Tuning an antibody against a bacterial nucleotidyl transferase domain

The starting design was an antibody Fv set against a bacterial polymerase nucleotidyl transferase domain-containing protein, with its light chain (LC) making most of the contact and its heavy chain (HC) adding little. All structures and binding outcomes here came from computation, with nothing measured. Residues are numbered sequentially along each chain, and those without an HC or LC label belong to the target.

Target: MTDRLTIDREALAAFCRSNGIRKLSLFGSALRDDFGPESDVDVLVEFEEGVRPSLLTLAGLEARLRPFFGGRRVDLGRPEDLHPALADRIMRSAERQYERA

Starting design: VH: DVQLQESGPSLVKPSQTLSLTCSVTGDSITKKTQSWIRKFPGNRLEYMGYVYYTGSIDYNPSLKSRISITRDTSKNQYYLDLNSVTTEDTATYYCANDFDGYWGQGTLVTVSA VL: DIVLTQSPATLSVTPGNSVSLSCRASQSIYGFLHWYQQKSHESPRLLIKAASTLNSGIPSRFSGSGSGTDFTLSINSVETEDFGMYFCQQDFPDPFTFGGGTKLEIK

Backbone model:
């Protein structure tokens, strides 16, 4: 359950728009009952078509996402970075926090 | 702590191939993306290409016909070959590691007859 | 190619004063802009990544802002060690490009 995270949705949406993110979702331990106050947050992002940032940009965005999740460490991933054997399950179970209309 | 060191000739004749080596210590080149960047007289920087940690390579399209970047993971080194050089390839050549703030010292290569 | 235009080309400042350096992109690059410092006889040093994330080990007097086409590097209370060249770099599309630089010098 992600209701243990209080997320400013308007601020998150503005961040995503300013960084070419069309969809941002939570997955992993943030969705489970064992999610605790010191747990890392697994975040999945899908960028706008044609947007393919470097690893340096991803590291910068990862750091900037921490305030949205109570300052917790964020593990930022893309669908193409997921292990092929797990990708479909993760994509189906991820909880959307932002999606561009 | 990551360190990068460029090595190779400081003088190359026109029409020859410029060959440089980047030696990396303190981290494995298989874990991060590496790049070659050059600085021309007058402070203009040009991104030449980079090697993904997987071994995949993206080249600057302006150089694609004459550039080759390769690596040797057992030596933790990666290499630049620039074919058919002219005097306009005179520059300081840098290697850099995933832009984490680690660049080599740079090596000046002069292309002159 | 995306052109990054840095202004001013040269900025003279007395230590202790604050400055802002500009980088303008020829099209939107979202926040995919990085700032580097290069002092004389040194290799470039990464200051700011992804427009506003301070790199590890960089003093907090450095900050970055902006998105889209207009970006700013700010230095509060410039110190003598801060003089040198400053470059912006984008990684939105291929190829990656750099700005022409701003020289920060003592007034």
């Amino acid at each position: 359950m992600t209701d243990r995270l209080t997320i400013d949705r308007e601020a998150l949406a503005a961040f995503c728009r300013s960084n070419g993110i069309r969809k941002l979702s939570l997955f992993g331990s943030a969705l489970r009952d064992d999610f605790g106050p010191e747990s890392d947050v697994d975040v999945l992002v899908e960028f706008e078509e044609g947007v393919r940032p470097s690893l340096l940009t991803l590291a910068g965005l990862e750091a900037r996402l921490r305030p949205f999740f109570g300052g917790r460490r964020v593990d930022l991933g893309r669908p193409e970075d997921l292990h092929p054997a797990l990708a479909d399950r993760i994509m189906r179970s991820a909880e959307r926090q932002y999606e561009r209309a | 702590d990551v360190q990068l060191q460029e090595s190779g000739p400081s003088l190359v004749k026109p029409s020859q191939t410029l060959s440089l080596t980047c030696s990396v210590t303190g981290d494995s080149i298989t874990k991060k993306t590496q790049s070659w960047i050059r600085k021309f007289p007058g402070n203009r920087l040009e991104y030449m290409g980079y090697v993904y940690y997987t071994g995949s390579i993206d080249y600057n399209p302006s150089l694609k016909s004459r550039i080759s970047i390769t690596r040797d993971t057992s030596k933790n080194q990666y290499y630049l070959d620039l074919n058919s050089v002219t005097t306009e390839d005179t520059a300081t050549y840098y290697c850099a590691n995933d832009f984490d703030g680690y660049w080599g010292q740079g090596t000046l290569v002069t292309v002159s007859a | 190619d995306i052109v990054l235009t840095q202004s001013p080309a040269t900025l003279s400042v007395t230590p202790g004063n604050s400055v802002s350096l500009s980088c303008r992109a020829s099209q939107s690059i979202y926040g995919f802009l990085h700032w580097y410092q290069q002092k004389s006889h040194e290799s470039p040093r990464l200051l700011i990544k992804a427009a506003s994330t301070l790199n590890s080990g960089i003093p907090s007097r450095f900050s970055g802002s902006g998105s889209g086409t207009d970006f700013t590097l700010s230095i509060n209370s410039v110190e003598t060690e801060d003089f040198g060249m400053y470059f912006c770099q984008q990684d939105f599309p291929d190829p990656f490009t750099f700005g022409g630089g701003t020289k920060l010098e003592i007034k």

The site centered on a loop running through Val51 to Ser54 and the helix that follows it. LC Asp91 hydrogen bonded to Ser54 and Thr57, while LC His34 bonded to Thr57 and rested against Leu56. LC Tyr30 and LC Phe32 covered the patch around Asn19 and Val51, LC CDR2 lay over Gly60 and Arg64, and HC Tyr53 touched Leu55.

The first step, LC Y30N/A50G/D91E, gave a large predicted loss. LC Tyr30 had lain across Ser18, Asn19, Gly20 and Val51, LC Ala50 had met Gly60 and Arg64, and LC Asp91 had held Ser54 and Thr57. The variant could not be placed reliably. Less packing surface and a longer acid might each have hurt, but their effects could not be separated.

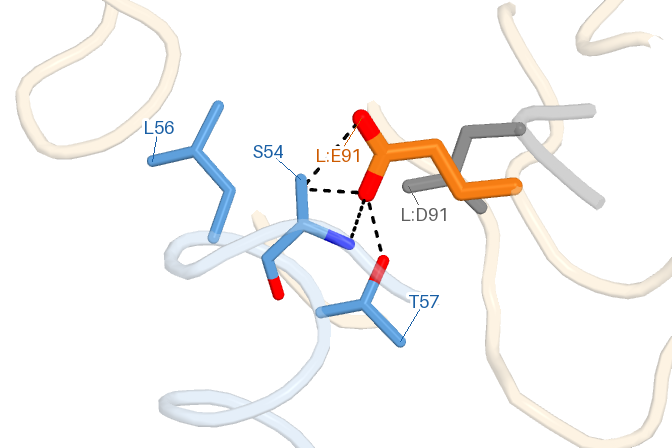
LC D91E beside Ser54, Leu56 and Thr57, with the old side chain in gray, the new one in orange and the target's residues in blue. Dashes in these pictures mark polar contacts in a single prediction; a bond that most other predictions lack is treated as absent in the text.

With HC T33Y and LC F92W, the modelled interaction got weaker. HC Thr33 had grazed Leu55, and LC Phe92 had leaned on Val51. Both replacements were bulkier, so crowding was plausible, though the pose was too uncertain to show it.

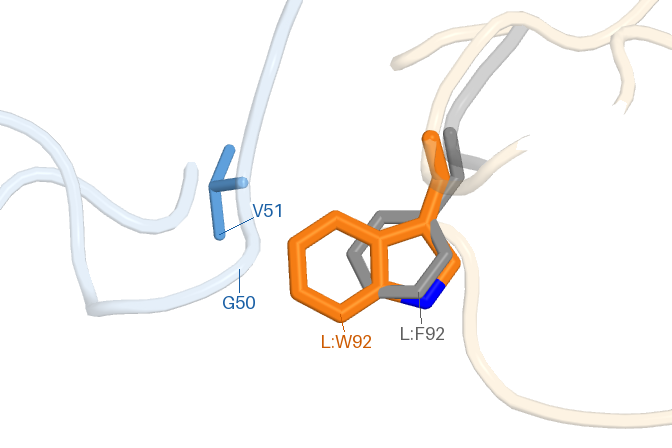
LC F92W near Gly50 and Val51.

HC T33L/F99M with LC Y30R was expected to be a weaker binder. The two HC residues had only brushed Leu55 and Leu56, respectively, whereas LC Tyr30 had offered a broad ring to the patch around Asn19. A flexible, charged arginine may have been a poor substitute, but no dependable pose emerged to check this.

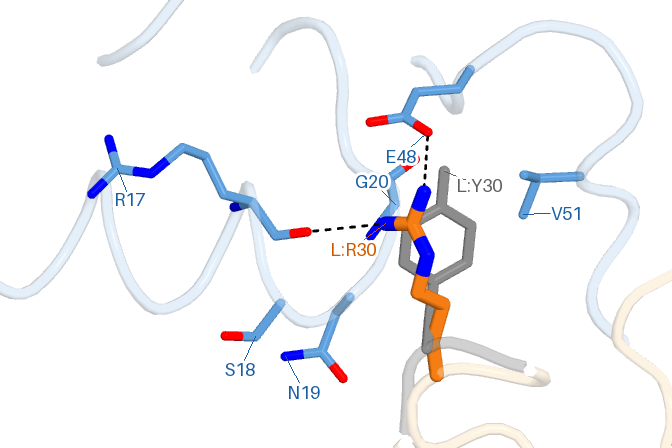
LC Y30R with Arg17, Ser18, Asn19, Gly20, Glu48 and Val51.

LC D91L, on its own, produced a large predicted loss and left the placement uncertain. Leucine is close to aspartate in size, but its side chain cannot accept hydrogen bonds from the hydroxyls of Ser54 and Thr57 or from the Ser54 backbone. That suggested the position depended on its polar chemistry.

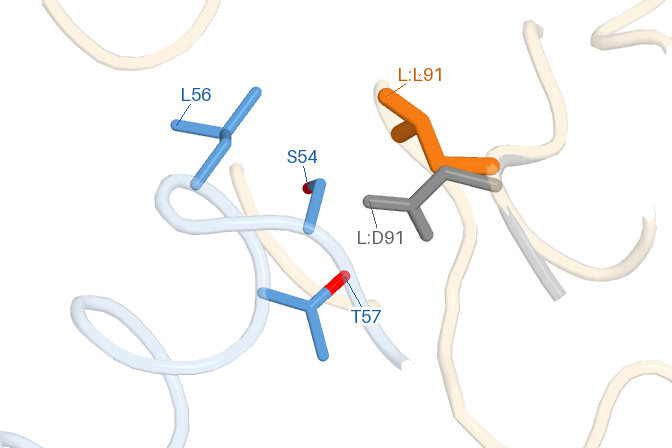
LC D91L, laid onto the earlier design's pose, beside Ser54, Leu56 and Thr57.

LC T53V brought a predicted gain and became the working design. The threonine had sat on Gly60 and hydrogen bonded to its backbone. Valine, with a methyl in place of the hydroxyl, packed against Gly60, Ala63 and Arg64. Glycine and alanine leave a shallow, largely nonpolar face on a helix, and covering it apparently outweighed losing both that bond and the one from LC Ser52 to Arg64.

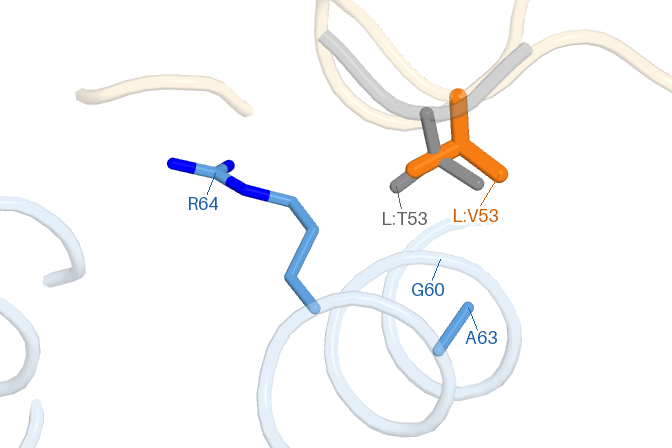
LC T53V with Gly60, Ala63 and Arg64.

The modelled interaction became much weaker with LC F32G/F92L. LC Phe32 had spanned Asn19, Val51, Pro53 and Thr57, and glycine kept just a faint touch on Thr57. LC Leu92 still reached Val51, while LC Tyr30 picked up Val51 and LC Pro93 met Arg52. The space vacated at LC position 32 was the likelier cause, although that mutation was not tested alone.

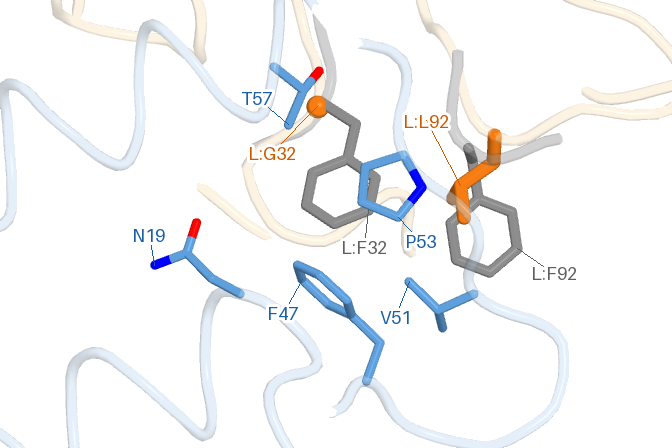
LC F32G/F92L among Asn19, Phe47, Val51, Pro53 and Thr57.

LC D91Y was expected to be a far weaker binder, and its pose was unreliable. Tyrosine can hydrogen bond, but its hydroxyl sits at the end of a large ring, probably ill placed to replace the aspartate's bonds to Ser54 and Thr57. Taken with the leucine and glutamate variants, this pointed to a need for a side chain both short and polar.

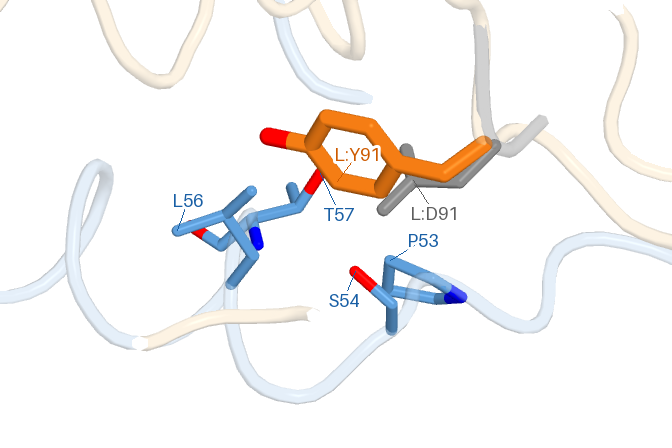
LC D91Y, laid onto the earlier design's pose, near Pro53, Ser54, Leu56 and Thr57.

A large predicted loss followed HC D98M with LC F32Q/H34E. In the working design, HC Asp98 bonded to the Leu55 backbone, LC Phe32 covered Val51 and Pro53, and LC His34 engaged Leu56 and Thr57. The step traded an acid for a nonpolar chain and both rings for polar ones. With no trustworthy pose, the loss could not be assigned to any one mutation.

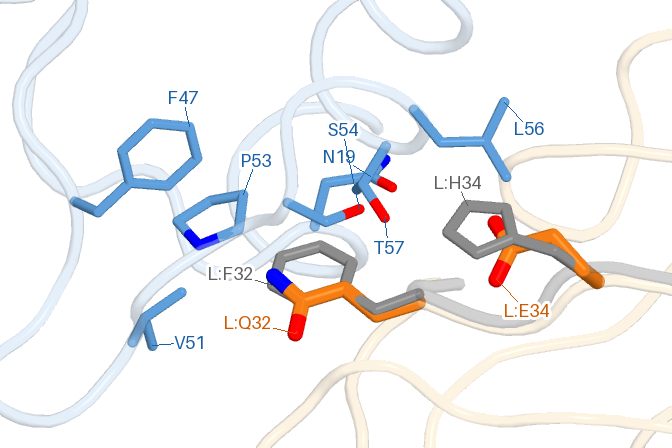
LC F32Q/H34E with Asn19, Phe47, Val51, Pro53, Ser54, Leu56 and Thr57.

HC F99Y left the modelled interaction about the same and was not kept. Either ring packed on Leu55 and Ala59, and the added hydroxyl found no bonding partner on the target.

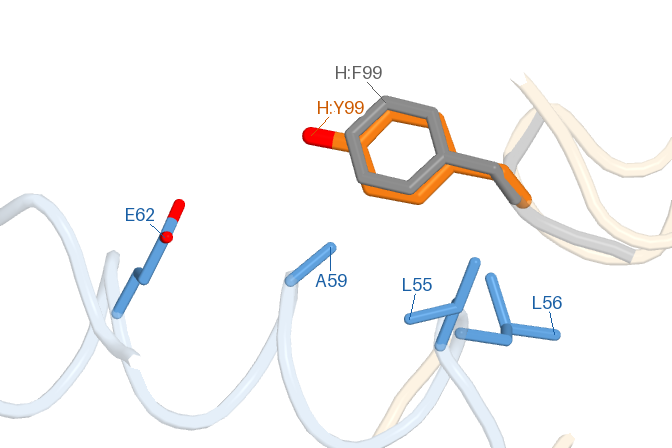
HC F99Y near Leu55, Leu56, Ala59 and Glu62.

LC F92R strengthened the modelled interaction and joined the working design. Where phenylalanine had packed on Val51, the new residue made a backbone-to-backbone hydrogen bond with Arg52, and LC Tyr30 took up contact with Val51. The arginine formed no salt bridge with the target, so the benefit may have come from how the loop settled.

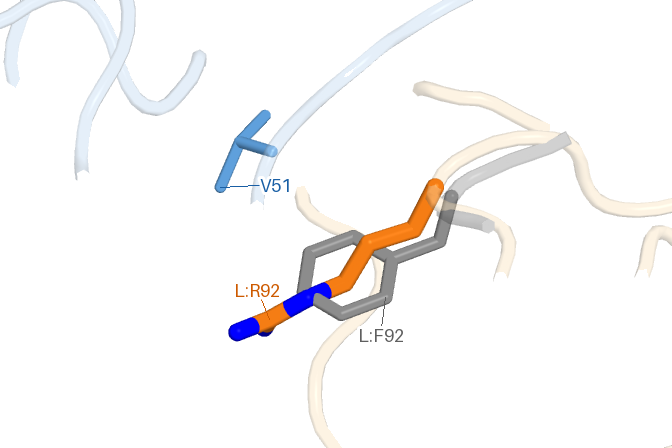
LC F92R beside Val51.

HC T33S with LC P93S gave a predicted gain, and both mutations were carried forward. The smaller HC Ser33 packed on Leu55, which threonine had only skimmed. HC Tyr50 came onto Ser54 and bonded to the Leu55 backbone, and HC Tyr53 reached Asp81. Meanwhile, LC Ser93 lost the proline's contact with Arg52 and merely brushed Gly50, and LC Asp94 lost its salt bridge to Arg52. The pair seemed to seat the HC more closely.

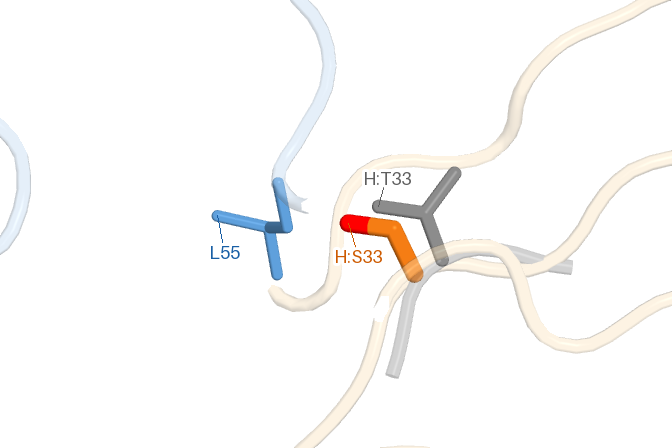
HC T33S beside Leu55.

LC F96Y made no appreciable difference to predicted binding, so phenylalanine stayed. Tyrosine preserved the packing on Ser54 and added hydrogen bonds to the backbone of Arg52 and Ser54. Such bonds may only repay the cost of stripping water from the groups involved.

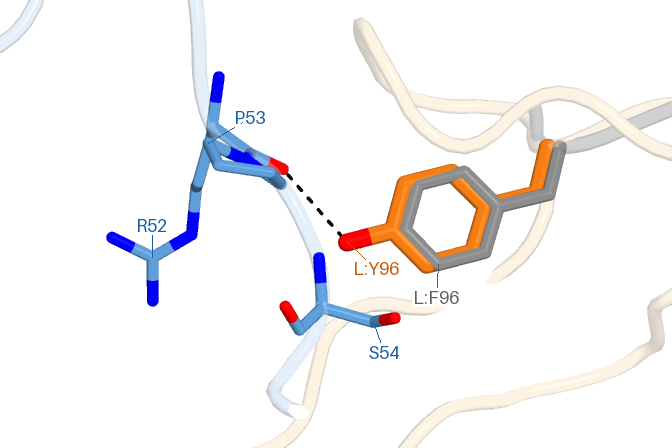
LC F96Y with Arg52, Pro53 and Ser54.

Predicted binding also held level with LC S93R, which was set aside. Serine had scarcely reached Gly50, and arginine made no lasting contact. The backbone bond from LC Arg92 to Arg52 disappeared, suggesting that this bond alone did not explain the earlier gain.

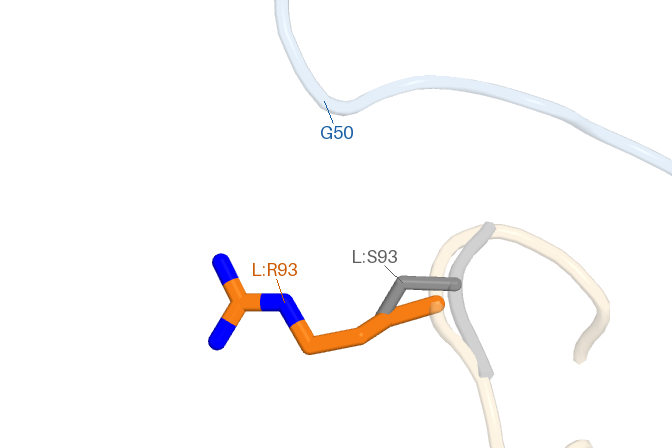
LC S93R near Gly50.

LC H34V/F96Q weakened the modelled interaction. Valine still touched Leu56 but lost the histidine's packing and hydrogen bond with Thr57, while glutamine hardly reached Ser54, where the ring had rested. LC Asp91 also lost its hold on Pro53 and the Ser54 backbone, and HC Phe99 left Leu55. New contacts from HC Asp98 to Leu55 and LC Phe32 to Leu61 evidently did not compensate.

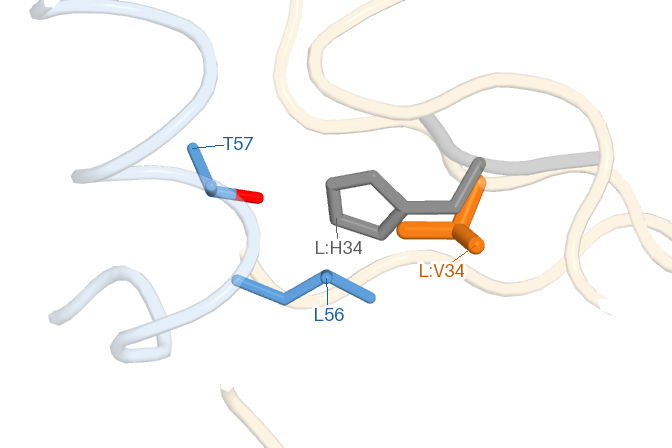
LC H34V beside Leu56 and Thr57.

HC D98I caused a large predicted loss. The aspartate had been only lightly in touch with Ser54 and Leu56, and isoleucine did pack on Leu56. However, HC Ser33 came away from Leu55, and HC Tyr50 lost both Ser54 and the Leu55 backbone. A larger nonpolar residue here may have disturbed the seating of the HC, which would also fit the earlier methionine variant.

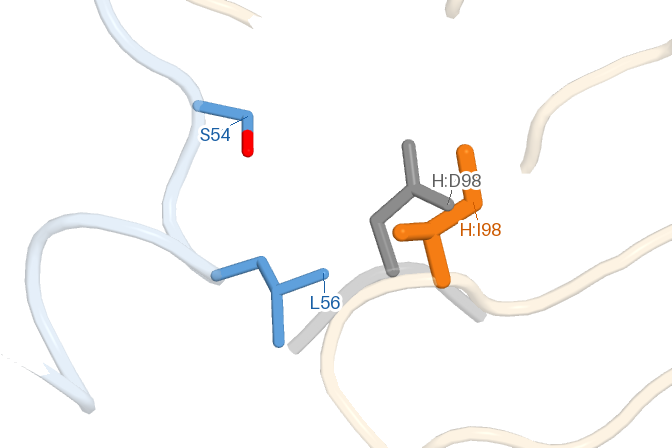
HC D98I near Ser54 and Leu56.

HC Y53S/F99Y with LC F32L was expected to be a stronger binder and became the working design. HC Ser53 gave up the tyrosine's packing on Leu55 and only grazed Asp81, while HC Tyr99 stayed on Leu55 and Ala59. LC Leu32 lost Phe47 and lightly touched Asn19, Val51, Pro53 and Thr57. Elsewhere, HC Asp98 packed on Ser54, and LC Gly31 formed a backbone-to-backbone bond with Ser18. Trimming bulk may have let the neighbors approach, but no single mutation could be credited, and HC F99Y alone had been neutral.

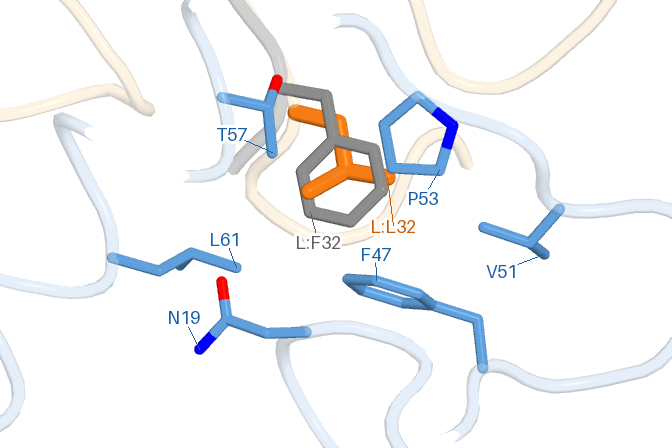
LC F32L among Asn19, Phe47, Val51, Pro53, Thr57 and Leu61.

That design was the best overall, carrying HC T33S/Y53S/F99Y and LC F32L/T53V/F92R/P93S. Its interface was confidently modelled, and it was expected to be a much stronger binder than the start.

Final design: VH: DVQLQESGPSLVKPSQTLSLTCSVTGDSITKKSQSWIRKFPGNRLEYMGYVYSTGSIDYNPSLKSRISITRDTSKNQYYLDLNSVTTEDTATYYCANDYDGYWGQGTLVTVSA VL: DIVLTQSPATLSVTPGNSVSLSCRASQSIYGLLHWYQQKSHESPRLLIKAASVLNSGIPSRFSGSGSGTDFTLSINSVETEDFGMYFCQQDRSDPFTFGGGTKLEIK

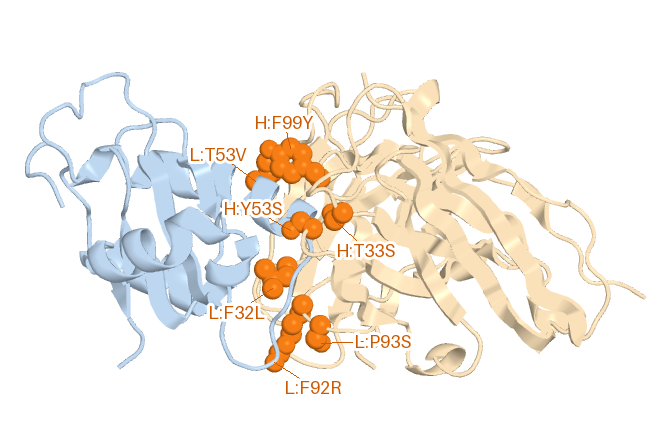
The whole final complex, with the target in pale blue, the binder in pale orange and the side chains that differ from the start as orange spheres.

The predictions favored a binder that meets Ser54 and Thr57 with short acids, LC Asp91 and HC Asp98, alongside LC His34. Around that center, they favored a small nonpolar LC Val53 over Gly60 and Ala63, and tolerated either phenylalanine or tyrosine at HC 99 against Leu55 and at LC 96 against Ser54. Arginine was preferred to phenylalanine at LC 92, and serine at HC 33 and leucine at LC 32 did well in combination with other mutations. The final model also placed LC Tyr30 by Asn19 and HC Tyr50 by Leu55, and held Arg52 with HC Tyr52, HC Ser56 and a salt bridge from HC Asp58, though none of these was tested alone.

The clearest thing to avoid was a bulky or nonpolar replacement for either central aspartate. Larger residues at HC 33, glycine or glutamine at LC 32, and replacements for LC Tyr30 or LC His34 appeared only in combinations with predicted losses, which made them weaker warnings.